Interviewer: The target is competence protein ComFB from Alicyclobacillus: MPIVNVTEQLATQLLQDSEIYDLLKCKCEQCISDVLAMALNRLPARYVTTDTGRVFVNASYYLHPQLQSDIVTELTRSALQVSSHPHHAQQPKVADTP

The starting antibody Fv, numbered sequentially along each chain, is: VH: QVQLVQSGAEVKKPGASVKVSCKASGYTNTHYSINWVRQAPGQGLEWMGWIVPLFDYANYAQKVQGRVTMTADTSTSTAYMDLRSLRSDDTAVYYCARVDLISKVSGMHVWGQGTTVTVSS VL: DIVMTQTPLSLSVTPGQPASISCKSSQSFVNSNGIIRLYWYLQKPGQPPQLLIYKLSNRASGVPDRFSGSGSGTDFTLKISRVEAEDVGIYYCMQSLQTPFTFGQGTKVEIK

Modelled complex:
């Protein structure tokens, strides 16, 4: 029976769907991953079992309105922090390509 | 039912500064940014930057970097845009606009009424 | 900076007829998360701008279904299926792919 972390699913979806994405100066895959990792490390995991291995977004909304607010706070904090110290500053200069 | 009310029109001389306020009224939350957009007479819209009041963090358009400071006072639900070293081409209507970070409806969905700033010698 | 170019800059439309506004970006909207961050705003005479369309094709709250947004790559379109008197104003596209966020020059829509 599949196990899904609802906090991780919601955080990933909210970063993609919300205006938090537009706060980032760099939107490369590594910077996006850094934001998610930083935010998730400050949020409680919420594991559930599912028959399909997926949790539908609407069901998650019904169960955890406070969790959504907490996720937005930590994603926003992490996005601003990553924008202040972008991952590219820690690596050799390589052109950012699509 | 969030509304944004801006401070009144200003007339300034070149070299002066202007500080425009943008006060939220009605029901609101803490998860938002305030964007500042200006419009010169007969011209289009120009984005100047945003502030996230919860974290006191601002990002400015390069064209105005160094001359603008965006601040917020969360206790009064008021954002400020301070533009210094004014030039005649800073004559414009200045708008504040709210972006909600929680809502699925995105973009600048609530706008202030605008503040006319005229820079003339 | 990403340049957004609108055509036409002015439209005169008979009430009840369709209107179409083009917005072309200087840079492809290569999305890493499948969401195209293109927006449409309407500025009615004497008013601040108001949001019409967010993220390419989603209507803002209270926006009639006669407004639709579409496009891909560098080419985007706002369509009004039947123009009404209340639709008069200047329409702007905007990108939030990267800062600075930039608007098109505007398309003025008038009623004949």
């Amino acid at each position: 029976m599949p196990i899904v972390n609802v906090t991780e699913q919601l955080a990933t979806q909210l970063l993609q769907d919300s205006e938090i994405y537009d706060l980032l100066k760099c939107k490369c895959e590594q910077c996006i991953s850094d934001v998610l990792a930083m935010a998730l490390n400050r949020l409680p995991a919420r594991y559930v079992t599912t028959d399909t291995g997926r949790v539908f977004v609407n069901a998650s909304y019904y169960l955890h309105p406070q969790l959504q607010s907490d996720i937005v706070t930590e994603l926003t904090r992490s996005a601003l922090q990553v924008s202040s110290h972008p991952h590219h500053a820690q690596q050799p200069k390589v052109a950012d390509t699509p | 039912q969030v509304q944004l009310v801006q401070s009144g029109a200003e007339v300034k001389k070149p070299g002066a500064s202007v500080k425009v306020s943008c006060k939220a009224s009605g029901y609101t939350n803490t998860h938002y940014s305030i964007n500042w957009v200006r419009q010169a007479p007969g011209q289009g819209l120009e984005w100047m930057g945003w502030i996230v009041p919860l974290f006191d963090y601002a990002n400015y358009a390069q064209k105005v970097q160094g001359r603008v400071t965006m601040t917020a006072d969360t206790s009064t639900s008021t954002a400020y845009m301070d533009l210094r070293s004014l030039r005649s081409d800073d004559t414009a209507v200045y708008y504040c606009a709210r972006v909600d970070l929680i809502s699925k409806v995105s973009g600048m969905h609530v706008w202030g009424q605008g503040t006319t700033v005229t820079v003339s010698s | 900076d990403i340049v957004m170019t609108q055509t036409p800059l002015s439209l005169s439309v008979t009430p009840g007829q369709p209107a179409s506004i083009s917005c072309k970006s200087s840079q492809s909207f290569v999305n890493s998360n499948g969401i195209i961050r293109l927006y449409w705003y309407l500025q009615k005479p004497g008013q601040p701008p108001q949001l019409l369309i967010y993220k390419l094709s989603n209507r803002a709250s209270g926006v009639p279904d006669r407004f639709s947004g579409s496009g891909s790559g560098t080419d985007f379109t706002l369509k009004i299926s039947r123009v009404e008197a209340e639709d008069v104003g200047i329409y702007y596209c905007m990108q939030s792919l990267q800062t600075p966020f930039t608007f098109g020059q505007g398309t003025k829509v008038e009623i004949k």

Designer: All structures and binding effects here are computed predictions rather than measurements.

Interviewer: What does VH Tyr57Phe do?

Designer: It is predicted to be harmless, without being a gain. Removing the hydroxyl costs CDR-H2 a hydrogen bond to target Ser84, but the ring rests against that serine and target Leu80, which may compensate. The start remains the working design.

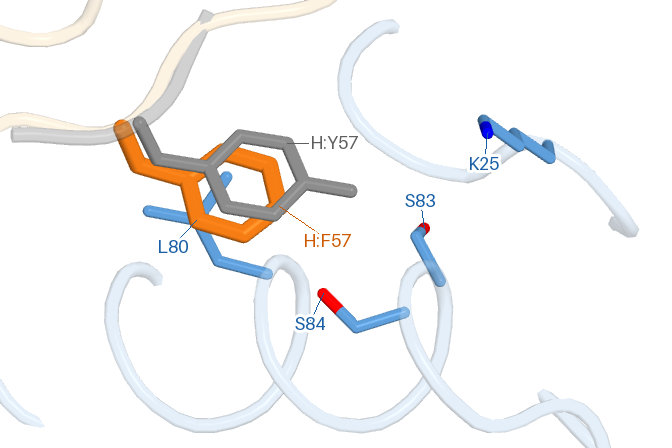
VH Tyr57Phe, old side chain gray and new orange, with target Lys25, Leu80, Ser83 and Ser84 in blue. Each close-up shows one of several predicted models, with close polar atoms joined by dashes; the discussion ignores those that don't recur across predictions.

Interviewer: And VL Ser96Thr?

Designer: This candidate is predicted to bind more tightly and becomes the working design. Threonine keeps the CDR-L3 hydrogen bond to target Asp22 and adds packing against it, plausibly through its extra methyl group.

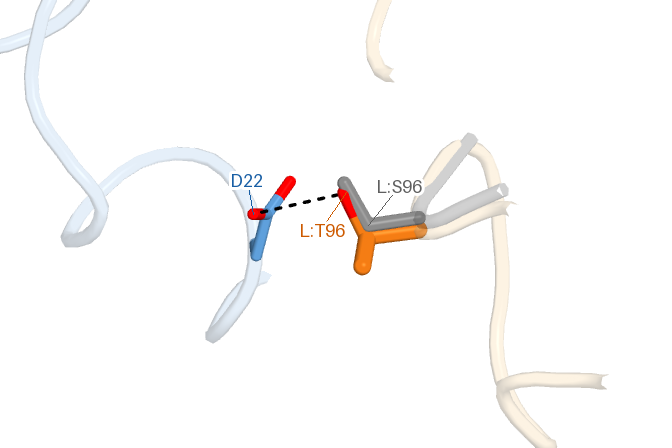
VL Ser96Thr beside target Asp22.

Interviewer: What about VL Val30Leu?

Designer: Predicted binding is about the same. Neither side chain at this CDR-L1 position makes lasting contact with the target, and valine stays.

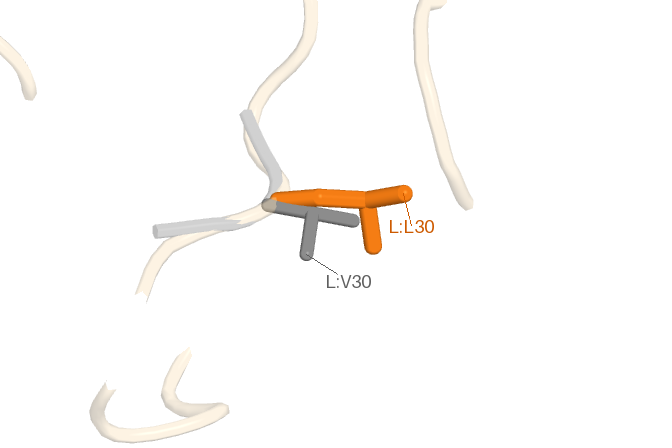
VL Val30Leu, with no target residue near enough to draw.

Interviewer: How does VL Phe29Tyr + VL Thr99Ile fare?

Designer: The pair is predicted to be helpful, and both are kept. Position 29 in CDR-L1 has no steady target contact before or after. In CDR-L3, isoleucine grazes target Asp22, Leu23, Leu24 and Lys25, where threonine made no lasting contact. Such faint contacts explain little, and neither mutation can take the credit alone.

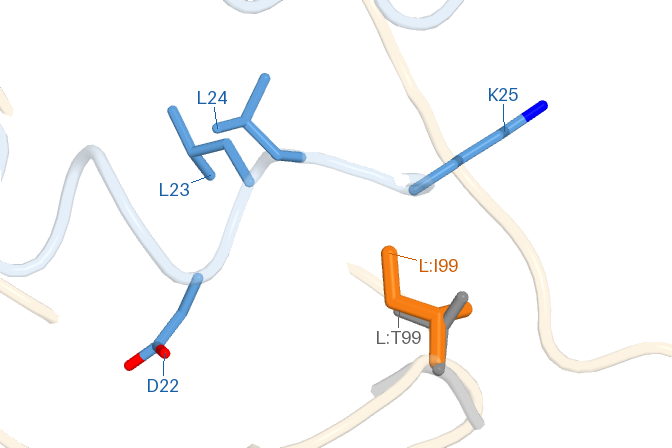
VL Thr99Ile with target Asp22, Leu23, Leu24 and Lys25.

Interviewer: And VH Asp100Glu?

Designer: It is predicted to be neutral and is not kept. Either acid in CDR-H3 only brushes target Glu19. A salt bridge appears between that glutamate and VL Lys55, without evident benefit.

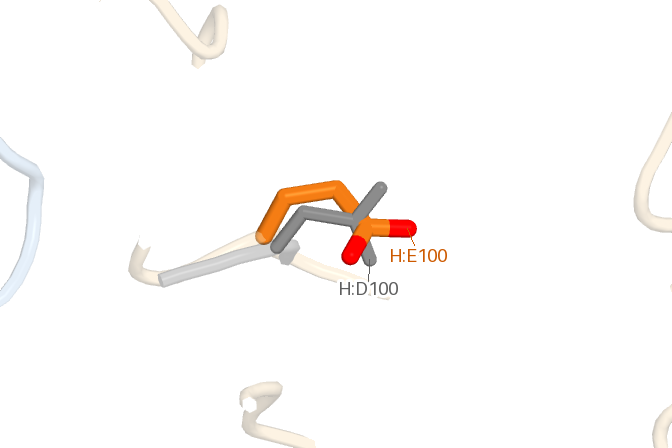
VH Asp100Glu, with no target residue close enough to show.

Interviewer: What happens with VH Trp50Ile + VL Arg37Thr?

Designer: This candidate is predicted to bind far more weakly and is dropped. The CDR-H2 tryptophan lies against target Leu23 and Leu80, whereas isoleucine scarcely reaches Leu23. The CDR-L1 arginine hydrogen-bonds to the backbone of target Gln16 and Ser18, leans on target Tyr21 and forms a salt bridge with target Asp22. Threonine retains only the Tyr21 contact, and the binder shifts. Either loss could be responsible.

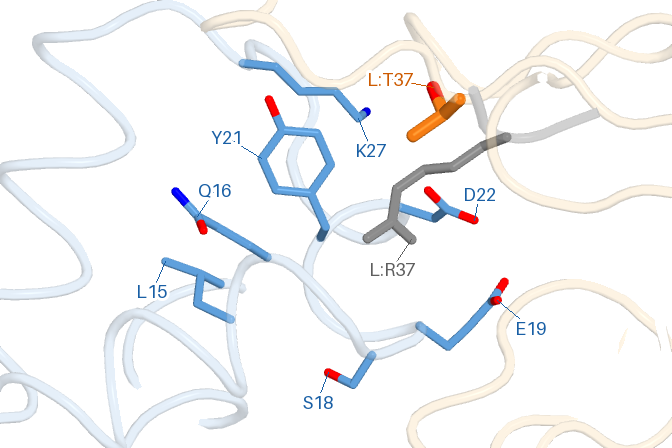
VL Arg37Thr with target residues including Gln16, Ser18, Tyr21 and Asp22.

Interviewer: And VL Asn31Val?

Designer: No real change in binding is predicted. Neither residue at this CDR-L1 site engages the target steadily, and asparagine stays.

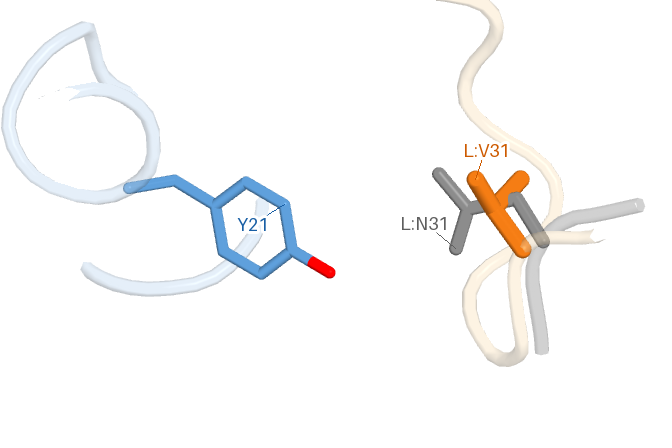
VL Asn31Val near target Tyr21.

Interviewer: What about VH Tyr57Leu + VL Arg37Ser?

Designer: Together they are predicted to be very harmful, and neither is kept. The binder cannot be placed reliably, so its new contacts are unknown. Short, uncharged serine is unlikely to replace arginine's network, but changing the tyrosine beside target Leu80 may also matter.

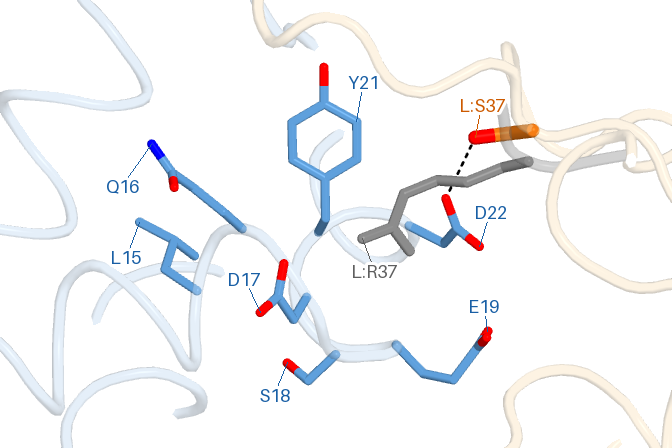
VL Arg37Ser with target residues including Gln16, Ser18, Tyr21 and Asp22.

Interviewer: And VL Arg37Tyr on its own?

Designer: The candidate is predicted to bind far more weakly, so arginine stays. Tyrosine lies against target Tyr21 and Lys27, but arginine's backbone hydrogen bonds and its salt bridge to target Asp22 vanish, and the binder moves. This single mutation suggests that bulk cannot replace a positive group with several hydrogen-bond donors.

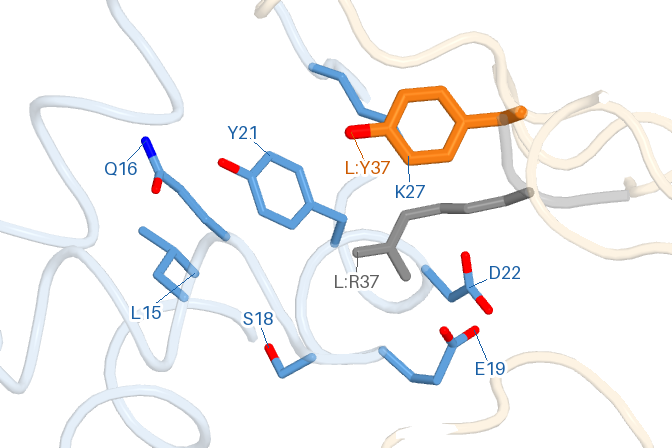
VL Arg37Tyr with target residues including Tyr21, Asp22 and Lys27.

Interviewer: What does VH Gly107Thr do?

Designer: It is predicted to be harmless, though it is not adopted. This CDR-H3 position bonds to target Glu19 through its backbone, which threonine also does. Neighbouring VH Ser106 loses its hold on that glutamate while VL Lys55 gains a salt bridge to it, perhaps an even trade.

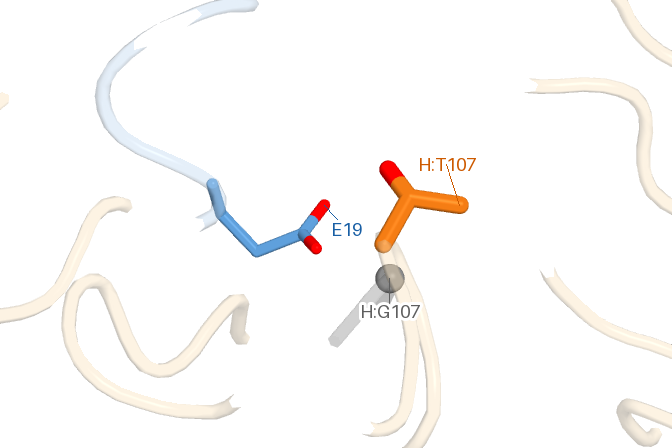
VH Gly107Thr beside target Glu19.

Interviewer: How about VH Val52Thr + VH Leu101Ile?

Designer: Much weaker binding is predicted, and the pair is dropped. In CDR-H2, valine nestles against target Leu23 and Leu80, which the more polar threonine only skims. In CDR-H3, leucine contacts target Glu19, Ile20 and Leu23, while isoleucine meets target Ile20 and Val72. Hydrogen bonds from VL Tyr39 to target Glu19 and VH His31 to target Thr73 also disappear. Poorer cover of target Leu23 may contribute, but the mutations' effects cannot be separated.

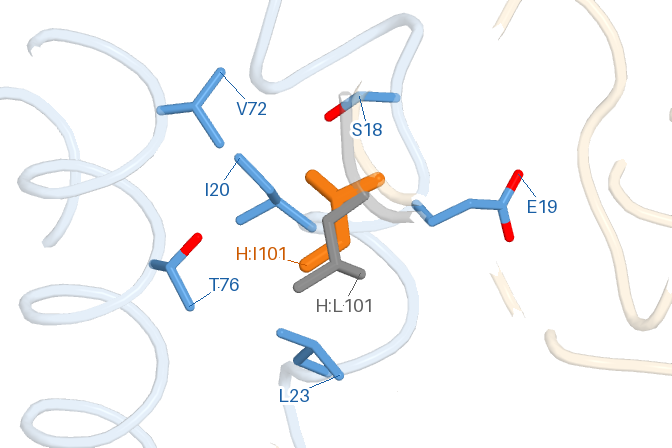
VH Leu101Ile with target residues including Glu19, Ile20, Leu23 and Val72.

Interviewer: And VH Ile102Val?

Designer: It is predicted to be helpful and joins the working design. The smaller residue keeps contact with target Val72 and exchanges target Gln68 for Leu14. VH Leu101 lets go of target Ile20 but gains a backbone-to-backbone hydrogen bond with target Glu19, which also pairs with VL Lys55. Trimming a carbon may let CDR-H3 settle better.

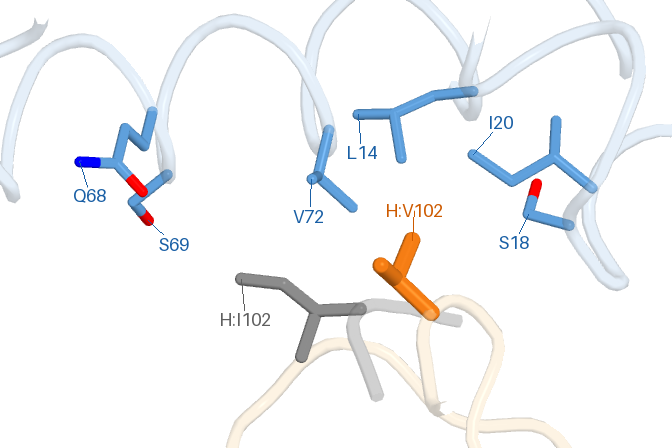
VH Ile102Val with target residues including Leu14, Ile20, Gln68 and Val72.

Interviewer: What comes of VH Phe55Thr + VH Ser106Glu?

Designer: This pair is predicted to be very harmful and is discarded. The CDR-H2 phenylalanine spans Thr76, Arg77 and Leu80 on a target helix, and threonine reaches only Leu80. Meanwhile, serine's hydrogen bond to target Glu19 gives way to two negative charges close together, and the VL Lys55 salt bridge breaks. Lost packing and repulsion are both plausible causes.

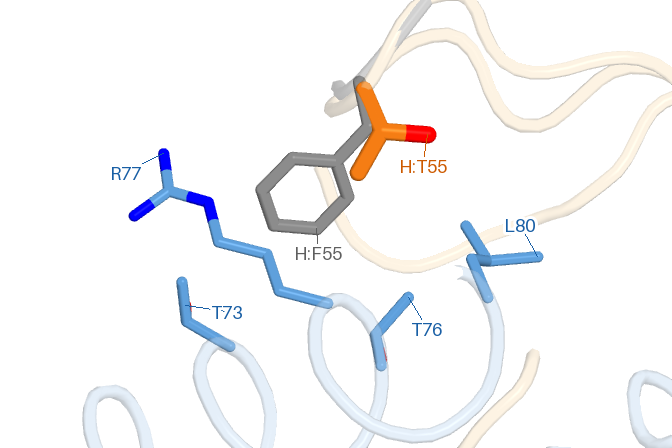
VH Phe55Thr with target Thr73, Thr76, Arg77 and Leu80.

Interviewer: And VH Tyr57Met?

Designer: Predicted binding holds about level, and tyrosine stays. Methionine preserves contact with target Leu80 without bonding to target Ser84. As with phenylalanine, that hydrogen bond seems dispensable.

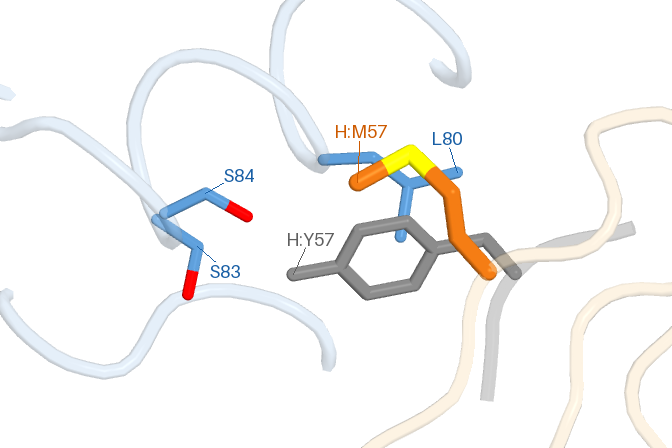
VH Tyr57Met with target Leu80, Ser83 and Ser84.

Interviewer: What about VH Val99Thr?

Designer: The mutation is predicted to be harmless but is not carried forward. Both residues sit against target Glu19 from CDR-H3, so their shared shape may matter more than polarity.

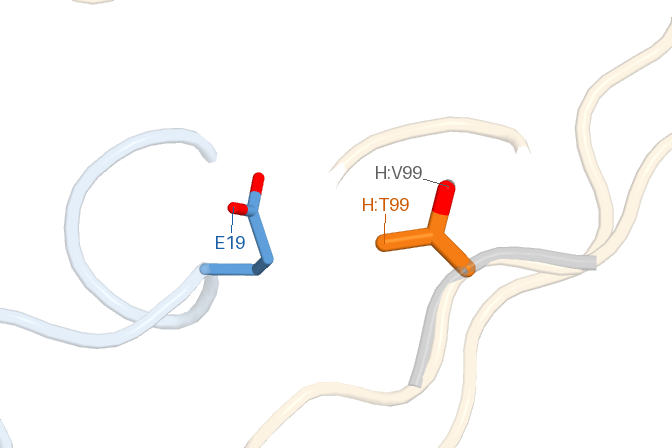
VH Val99Thr beside target Glu19.

Interviewer: And VH Ser106Arg?

Designer: This candidate is predicted to bind more weakly, so serine stays. Serine fits against target Glu19 and hydrogen-bonds to it, while arginine makes only glancing contact despite its opposite charge. It is probably too long to use that charge here.

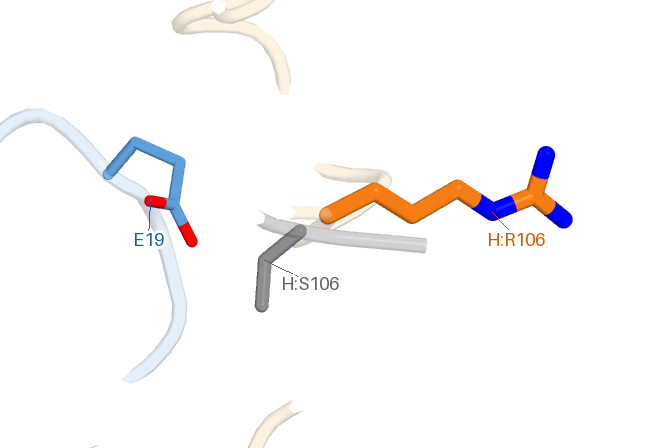
VH Ser106Arg beside target Glu19.

Interviewer: Which design comes out best overall?

Designer: The one carrying VL Ser96Thr + VL Phe29Tyr + VL Thr99Ile + VH Ile102Val, which is predicted to bind far more tightly than the start, with a confidently modelled interface. Its sequence is: VH: QVQLVQSGAEVKKPGASVKVSCKASGYTNTHYSINWVRQAPGQGLEWMGWIVPLFDYANYAQKVQGRVTMTADTSTSTAYMDLRSLRSDDTAVYYCARVDLVSKVSGMHVWGQGTTVTVSS VL: DIVMTQTPLSLSVTPGQPASISCKSSQSYVNSNGIIRLYWYLQKPGQPPQLLIYKLSNRASGVPDRFSGSGSGTDFTLKISRVEAEDVGIYYCMQTLQIPFTFGQGTKVEIK

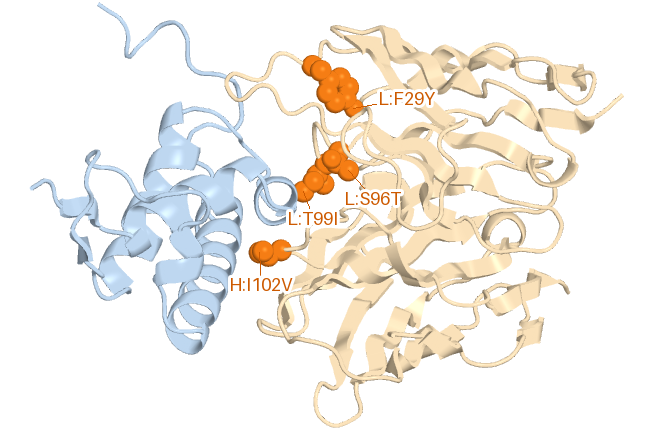
The final complex, target pale blue and binder pale orange, with side chains that differ from the start as orange spheres.

Interviewer: What does this target want from a binder?

Designer: The predictions favor well-placed polar partners for target Glu19 and Asp22. VL Arg37 has the clearest support, pairing with Asp22 while bonding to the target backbone, and threonine at VL 96 adds packing to a hydrogen bond. Target Glu19 is met by VL Tyr39, VL Lys55, the backbone of VH Leu101 and the small VH Ser106.

They also favor hydrophobic cover over target Leu23 and Leu80, supplied between them by VH Trp50, Val52, Phe55 and Leu101, although that evidence comes from paired mutations. Valine suits VH 102 better than isoleucine, while VH 57 accepts tyrosine, phenylalanine or methionine. The predictions argue against replacing VL Arg37, putting long charged side chains at VH 106 and, less certainly, making the hydrophobic patch smaller or more polar.